The target was ClpS, the bacterial ATP-dependent Clp protease adapter protein.

Target sequence: MSGIVSNQGEVVPQTEESVEPREPEEYRVILLNDDFTTMEFVVSVLMTIFHKSLPEATKIMVDVHRKGKGIVGEYSYDIAATKINQVHGLARQMGFPLKCTMEKV

Starting nanobody (VHH), numbered sequentially rather than by an antibody scheme: EVQLLESGGGEVQPGGSLRLSCAASGFTYDRYIDSWYRQAPGKQREWVSIILLLGVTNYAESVKGRFTISRDNAKNTLYLQMSSLRAEDTAVYYCARLDVDKSPDVGPDSFNYWGQGTLVTVKP

Structure prediction before any mutation:
Amino acid sequence: MSGIVSNQGEVVPQTEESVEPREPEEYRVILLNDDFTTMEFVVSVLMTIFHKSLPEATKIMVDVHRKGKGIVGEYSYDIAATKINQVHGLARQMGFPLKCTMEKV
Amino acid sequence: EVQLLESGGGEVQPGGSLRLSCAASGFTYDRYIDSWYRQAPGKQREWVSIILLLGVTNYAESVKGRFTISRDNAKNTLYLQMSSLRAEDTAVYYCARLDVDKSPDVGPDSFNYWGQGTLVTVKP
């Protein structure tokens, strides 16, 4: 028999109070094409700010050039916003009008 | 131990030229953004030039066309070639390096490593 002290101090893990950490969506970060930003700068941004390898950065840069936009990755809102600010800050320091934006996935 | 050491400063006449060097030691990779800054007496440090991965460069408007930043990865050395020097270029010049992998921010205020500076004096 056991059931005895069963109501004694047993703390059932409270899965109901574990609020699902479901941030509704991640945000897709996108680089947009323009006629002035150099391909080398786009690759440098992808490698430095987004930590892409050279082959990955090159593929995204080609998408920006050919398709008008390139998908960089998906991030939480706060991380996406921070990276977008870093892109714009570096781009403006370098004299480029490169635009980076995000959209809800 | 990582270290940046500037050299090449000195006294020069207006219109003259100097080449500054910044020897980097103790670094094992080449994922860095490098820059030159300068500080005239009594003034705030100001940005002069930057070189990114893949050799993308830019310059402060006041030096554009007169200064050239370059980097020799085989010698682990950053350079600033200065020409057409003016009295207003008199300052202590510092090289700075940003380790991309160790900083969450990339921008003009994010540099991890700084040299001690080399003095450039352009006679009036």

All structures and outcomes below were predicted computationally, and none was checked by experiment.

## Variant 1: R31H+L52F+L53K

The starting nanobody had no reliable pose on ClpS, so its residues had no assignable contacts. This variant put histidine at position 31 in CDR1 and replaced two CDR2 leucines with phenylalanine and lysine. The combination was computed to be unfavorable. Its pose was also uncertain, and no single mutation could be blamed.

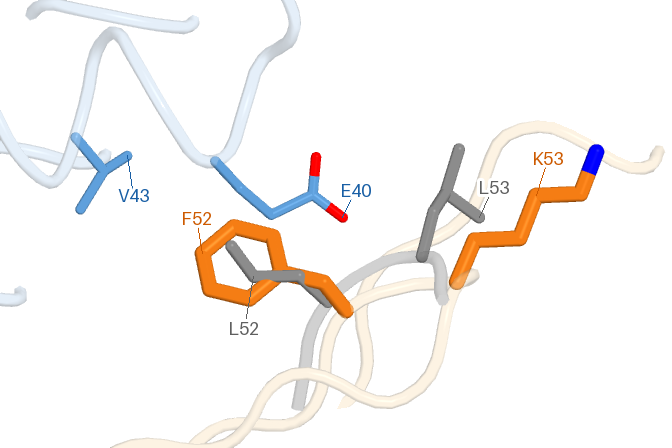
L52F and L53K with target E40 and V43, the old binder overlaid on the new pose (old side chains gray, new ones orange, target residues blue). The close-ups each come from a single predicted structure, whose polar contacts are dashed; some don't hold up in repeat predictions, and the text doesn't count them.

## Variant 2: R31H

Here R31H was made alone, trading a long, positive side chain for a shorter, mostly neutral ring. Compared with the start, it was computed to be unfavorable. Arginine's reach or charge may have mattered, but there was no dependable pose to show how.

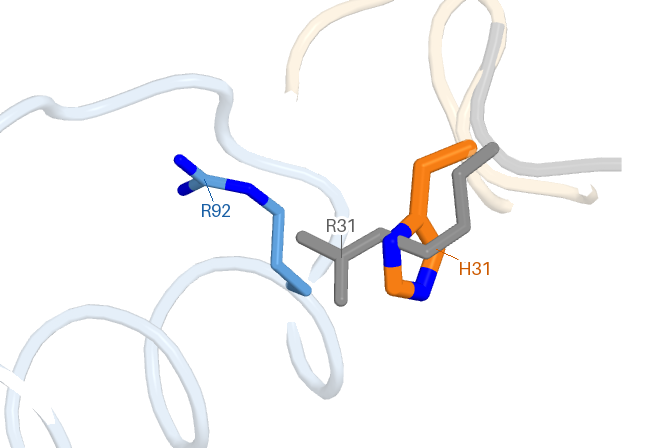
R31H with target R92, the old binder overlaid on the new pose.

## Variant 3: V106D

In CDR3, a small hydrophobic valine became a negatively charged aspartate. This was computed to be unfavorable, and the binder's placement stayed unresolved. Aspartate is costly to remove from water, which could have hurt if this position faced a nonpolar surface.

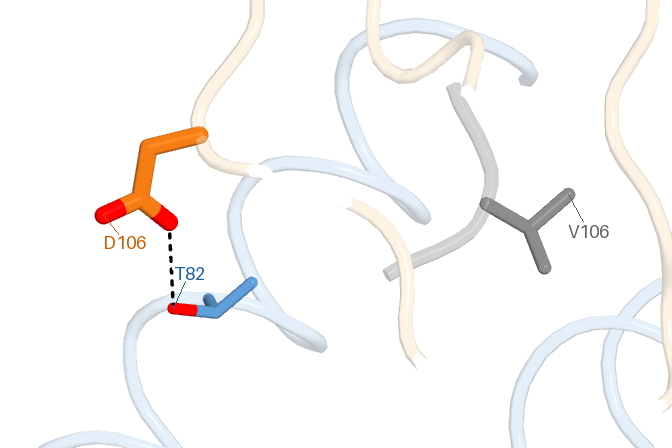
V106D with target T82, the old binder superposed on the new pose.

## Variant 4: L54E

Glutamate replaced the CDR2 leucine at position 54, adding a charge to a run of three leucines. The computed effect was unfavorable. Lost hydrophobic character was a plausible cause, although neither design docked convincingly enough to confirm it.

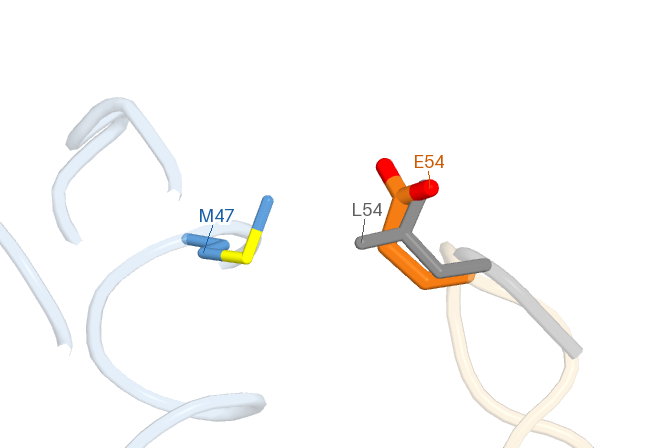
L54E with target M47, the old binder laid onto the new pose.

## Variant 5: I33S+I50Y+L52T

Two aliphatic residues, I33 in CDR1 and L52 in CDR2, became small and polar, while I50 in CDR2 became a bulky tyrosine. Together the mutations were computed to be unfavorable. No trustworthy interface emerged, and their effects could not be separated.

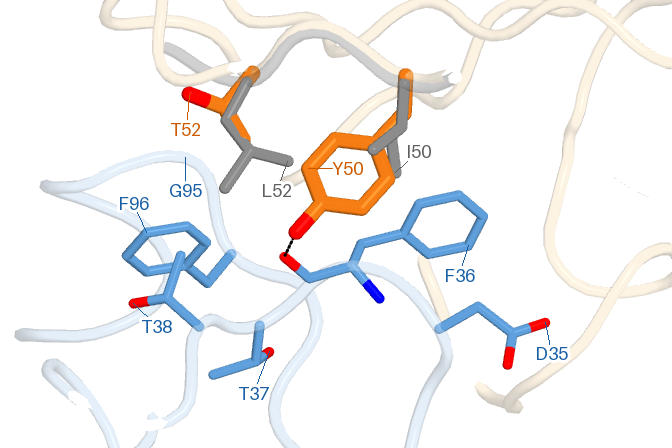
L52T and I50Y with target D35, F36, T37, T38, G95 and F96, the old binder overlaid on the new pose.

## Variant 6: L53V+S103F+P108E

This variant shortened L53 in CDR2 and changed CDR3 twice, adding an aromatic ring at 103 and exchanging a rigid proline for glutamate at 108. It was computed to be unfavorable relative to the start. With the binding mode still undefined, contacts offered no explanation.

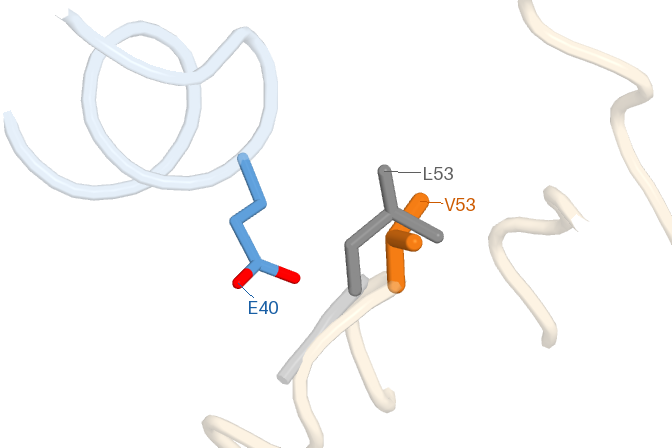
L53V with target E40, the old binder superposed on the new pose.

## Variant 7: I33S+L52M+P108H

Each CDR received one mutation: serine at 33, a flexible methionine at 52 and histidine at 108. The set was computed to be unfavorable and gave no reliable pose. Both variants containing I33S had now lost ground, but each carried other mutations that could have been responsible.

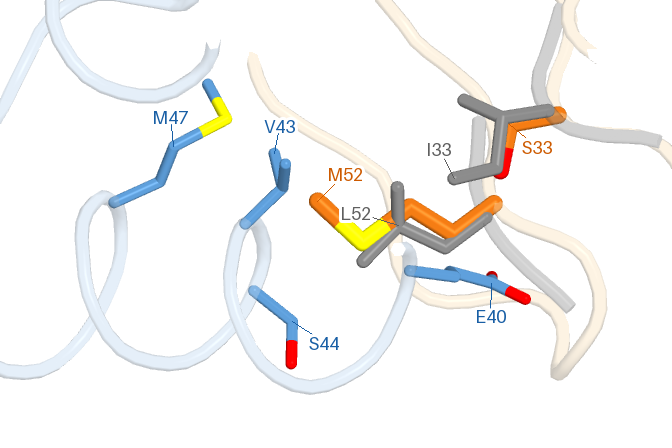
L52M and I33S with target E40, V43, S44 and M47, the old binder laid onto the new pose.

## Variant 8: N58V

The CDR2 asparagine at 58, whose amide can donate and accept hydrogen bonds, became valine, whose side chain does neither. The change was computed to be unfavorable, leaving the start as the best design so far. A polar group may have been useful here, though the pose was too uncertain to identify a partner.

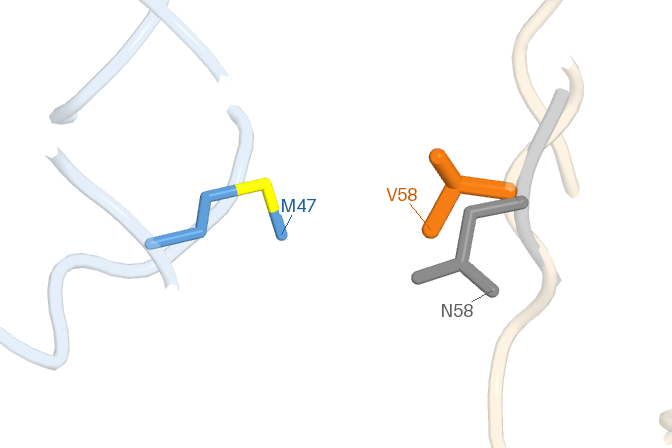
N58V with target M47, the old binder overlaid on the new pose.

## Variant 9: T57Y

The neighboring CDR2 residue, T57, became tyrosine, keeping a hydroxyl on a much larger side chain. This mutation was computed to be strongly favorable and was carried forward.

The nanobody now had a well-defined pose, yet Y57 only grazed target M94. So slight a contact did not explain so large a gain. An indirect effect on the shape of CDR2 was one possibility.

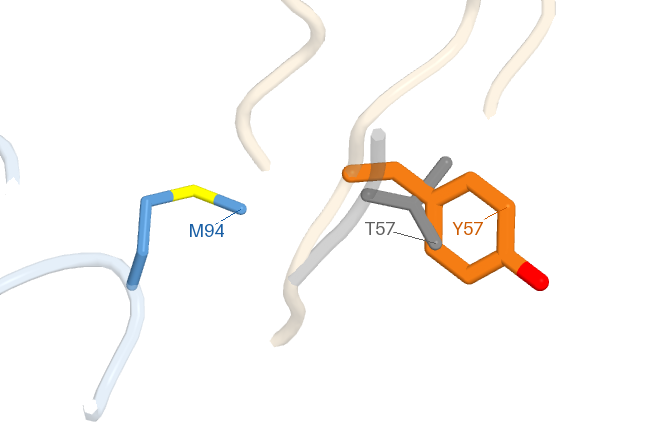
T57Y with target M94.

## Variant 10: L53T

In the best design so far, binder L53 rested against target M47 and hydrogen-bonded through its backbone to target S44. Replacing it with threonine was computed to be unfavorable.

T53 made a hydrogen bond to target T48 in place of both contacts. Its neighbors shifted too: binder L52 left target M94 and gained S44, while binder L54 picked up target M47. The new polar contact apparently did not make up for disturbing the way leucine seated the loop.

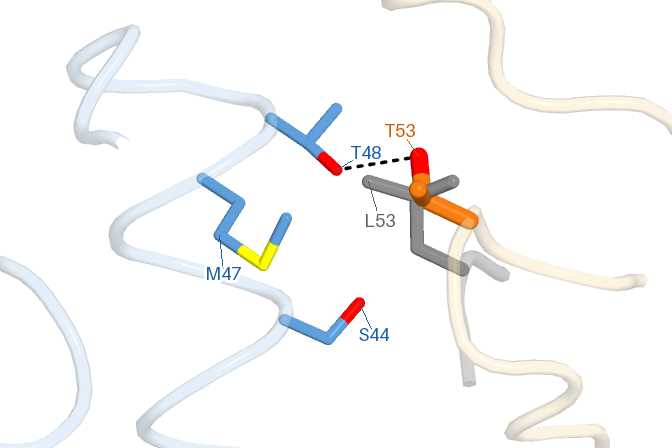
L53T with target S44, M47 and T48.

## Variant 11: D105G

Binder D105 in CDR3 made only glancing contact with target N85 and Q86. Its mutation to glycine was computed to be favorable, so D105G joined T57Y in the best design so far.

G105 remained just as marginal, but the adjacent binder residue V106 gained packing against target G89. Glycine's backbone freedom may have let the loop settle closer to the helix, where G89 leaves room for an incoming side chain. Removing the charge could also have helped.

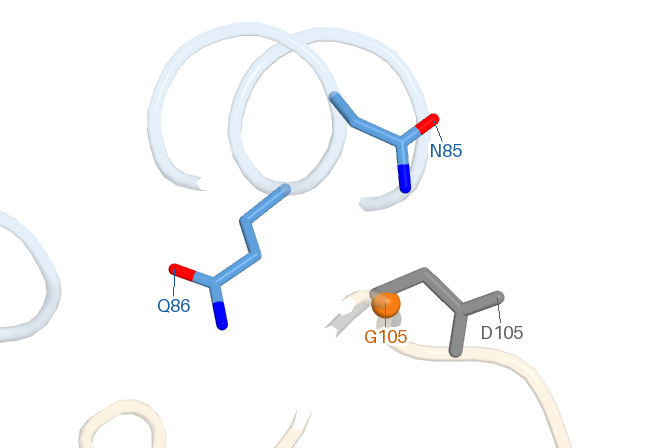
D105G with target N85 and Q86.

## Variant 12: S103L

Binder S103, which formed a backbone hydrogen bond to target Q86, was changed to leucine. The result was computed to be strongly unfavorable.

That bond survived, but three other contacts disappeared: binder I50 against target Q93, binder V100 against target T48, and the backbone hydrogen bond from binder P104 to target N85. These scattered losses suggested that the small, polar serine supported a CDR3 conformation that leucine could not maintain.

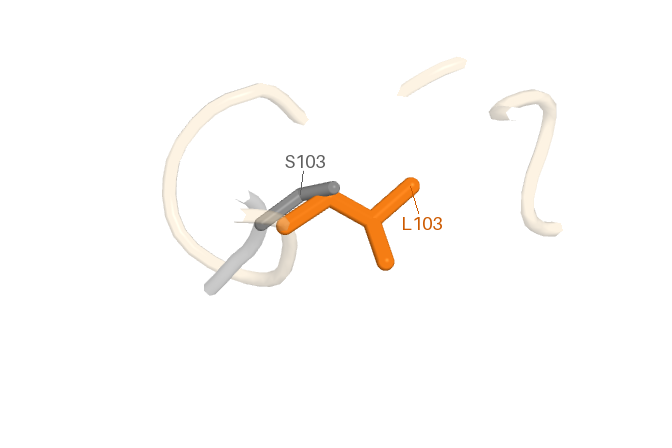
S103L, with no target residue near enough to be drawn.

## Variant 13: V106I

Binder V106 lay against target Q86, G89 and L90, and isoleucine extended it by one carbon. The mutation was computed to be roughly neutral, and valine was kept.

I106 still touched target Q86 and L90 but no longer G89. Both side chains are hydrophobic and branch at the beta carbon, which probably made the swap tolerable, though the extra bulk brought no evident benefit.

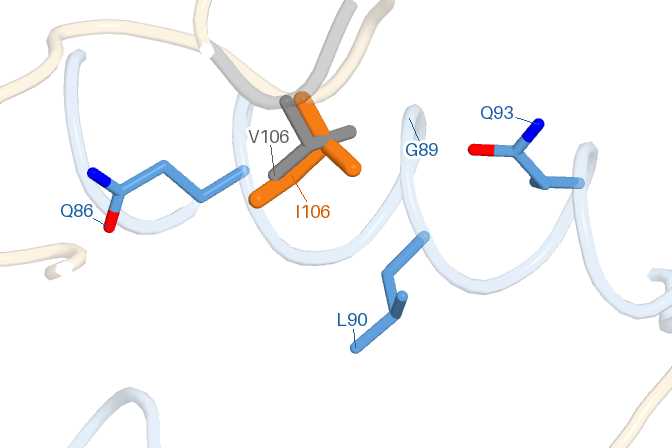
V106I with target Q86, G89, L90 and Q93.

## Variant 14: V56R

Arginine replaced binder V56, a CDR2 residue that sat against target E40 and F41. This was computed to be highly unfavorable, and the nanobody no longer had a dependable pose.

A nearby glutamate might suggest a salt bridge, but proximity does not guarantee suitable geometry. More likely, valine fitted a compact packing site beside the F41 ring that could not accommodate a long, charged chain.

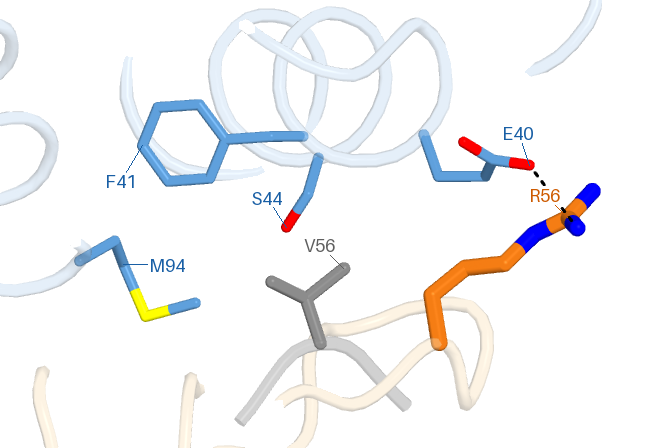
V56R with target E40, F41, S44 and M94.

## Variant 15: L52F+V56Y+Y57F

Three CDR2 positions changed together. Binder L52 had contacted target F41 and L90, V56 had contacted target E40 and F41, and Y57 had brushed target M94. The trio was computed to be strongly unfavorable.

The pose again became unreliable. Two new rings around target F41 may have crowded the site, consistent with the size argument for V56R, but no individual mutation was isolated.

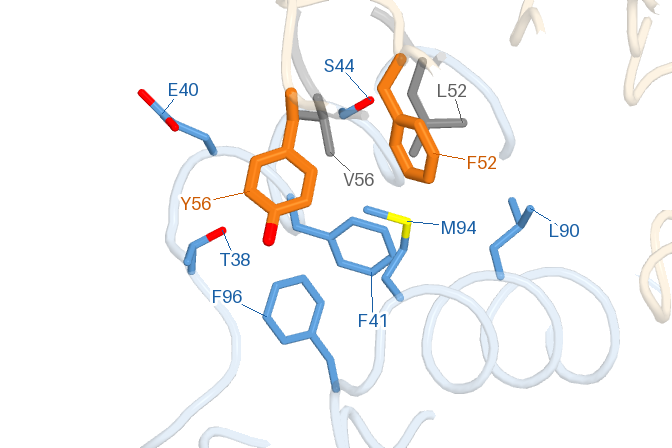
V56Y and L52F with target T38, E40, F41, S44, L90, M94 and F96.

## Variant 16: Y29Q+Y57T+V100I

Binder Y29 in CDR1 had no persistent target contact, and Y57, here returned to threonine, only skimmed target M94. V100 in CDR3 packed against target T48 and I49, with a backbone hydrogen bond to Q86. The combination was computed to be favorable, and all three mutations were carried forward.

I100 kept valine's contacts and added packing against target Q86, while Q29 and T57 engaged the target as little as their predecessors. Elsewhere, binder L54 gained target M47, binder V106 lost target Q86, and binder R31 lost a hydrogen bond to the backbone of target K52.

Better filling of the site by isoleucine was a reasonable explanation, but V100I was never tested alone. The tyrosine at 57, so helpful earlier, was evidently dispensable in this background.

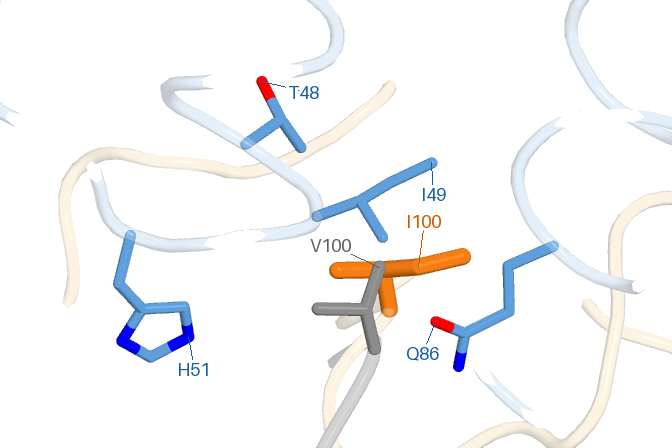
V100I with target T48, I49, H51 and Q86.

## Variant 17: I100Y

Binder I100, now nestled among target T48, I49 and Q86, became tyrosine. The computed outcome was strongly unfavorable, and no reliable pose remained. A site that accepted valine and isoleucine probably lacked room for a long, rigid ring with a polar tip.

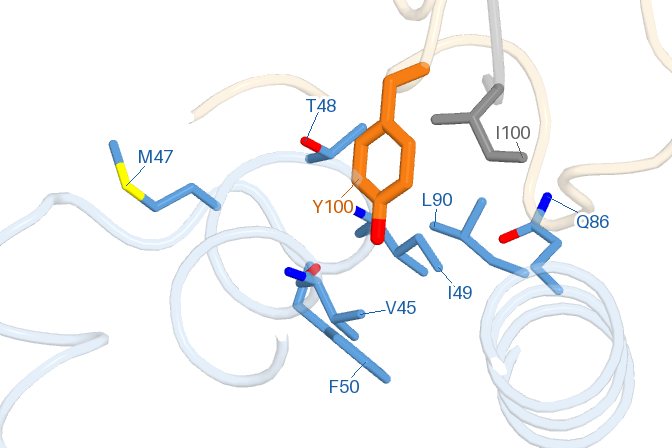
I100Y laid onto the earlier design's pose, with target V45, M47, T48, I49, F50, Q86 and L90.

## Variant 18: V106L

In the best design so far, binder V106 contacted target G89 and L90. Leucine at this position was computed to be highly unfavorable.

L106 touched the same two residues. Binder L54 lost target M47, while binder I50 gained target M94 and binder R31 regained its bond to the backbone of target K52. These shifts did not readily explain the size of the penalty. Since isoleucine had been tolerated, albeit in an earlier background, beta branching may have mattered more than volume.

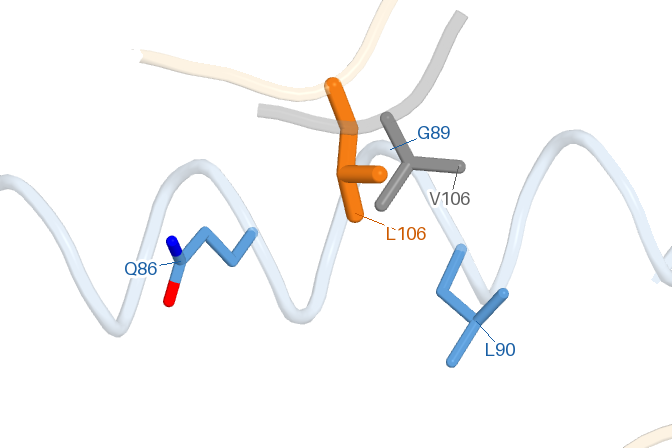
V106L with target Q86, G89 and L90.

## The best design and what the predictions favored

Variant 16 was the best overall: EVQLLESGGGEVQPGGSLRLSCAASGFTQDRYIDSWYRQAPGKQREWVSIILLLGVTNYAESVKGRFTISRDNAKNTLYLQMSSLRAEDTAVYYCARLDIDKSPGVGPDSFNYWGQGTLVTVKP

It differed from the start by Y29Q+V100I+D105G, position 57 having returned to threonine. Taken together, these mutations were computed to be strongly favorable, and the interface was predicted with confidence.

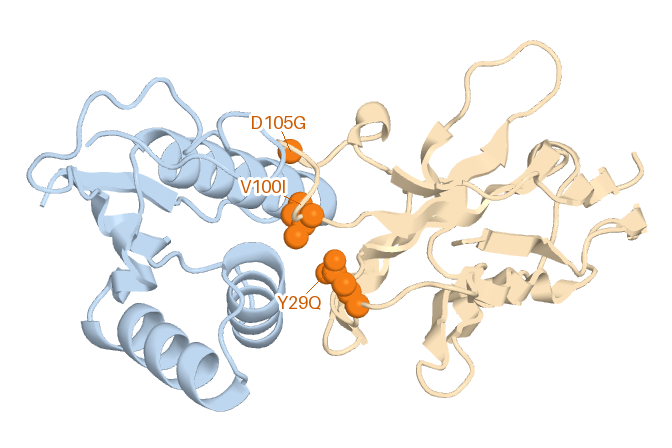
The final complex, with ClpS pale blue, the nanobody pale orange and the side chains that differ from the start as orange spheres.

The predictions favored a binder that covered two helical stretches of ClpS, E40 to I49 and T82 to M94, mostly with aliphatic side chains. In CDR2, L52 bridged the two by touching target F41, L90 and M94. Binder L53 covered target M47, L54 covered target V43 and M47, and V56 met target E40 and F41. Binder I33 added packing against target T48 and L90, while binder I50 and framework W47 lay against target Q93.

In CDR3, the preferred residues were hydrophobic and beta-branched: isoleucine at 100 against target T48, I49 and Q86, and valine at 106 against target G89 and L90. Between them, the predictions favored serine at 103 and glycine at 105, in a loop whose backbone bonded to target Q86 and N85 through S103 and P104.

Other hydrogen bonds complemented this packing. Binder R31 and D101 both bonded to target H51, and R31 also reached the backbone of target T48. Binder N58 bonded to the backbone of target Q93, and the backbone of binder L53 to target S44.

The mutations most clearly disfavored added bulk or changed shape at binder positions that already fitted: V56R, I100Y, S103L and V106L. L53T was also disfavored, as were R31H, L54E, N58V and V106D, though those four were tested only before a clear pose existed. For better predicted binding, this target called for closely fitting aliphatic residues on its helices, preserved hydrogen-bonding partners around them, and small residues at 103 and 105 in CDR3.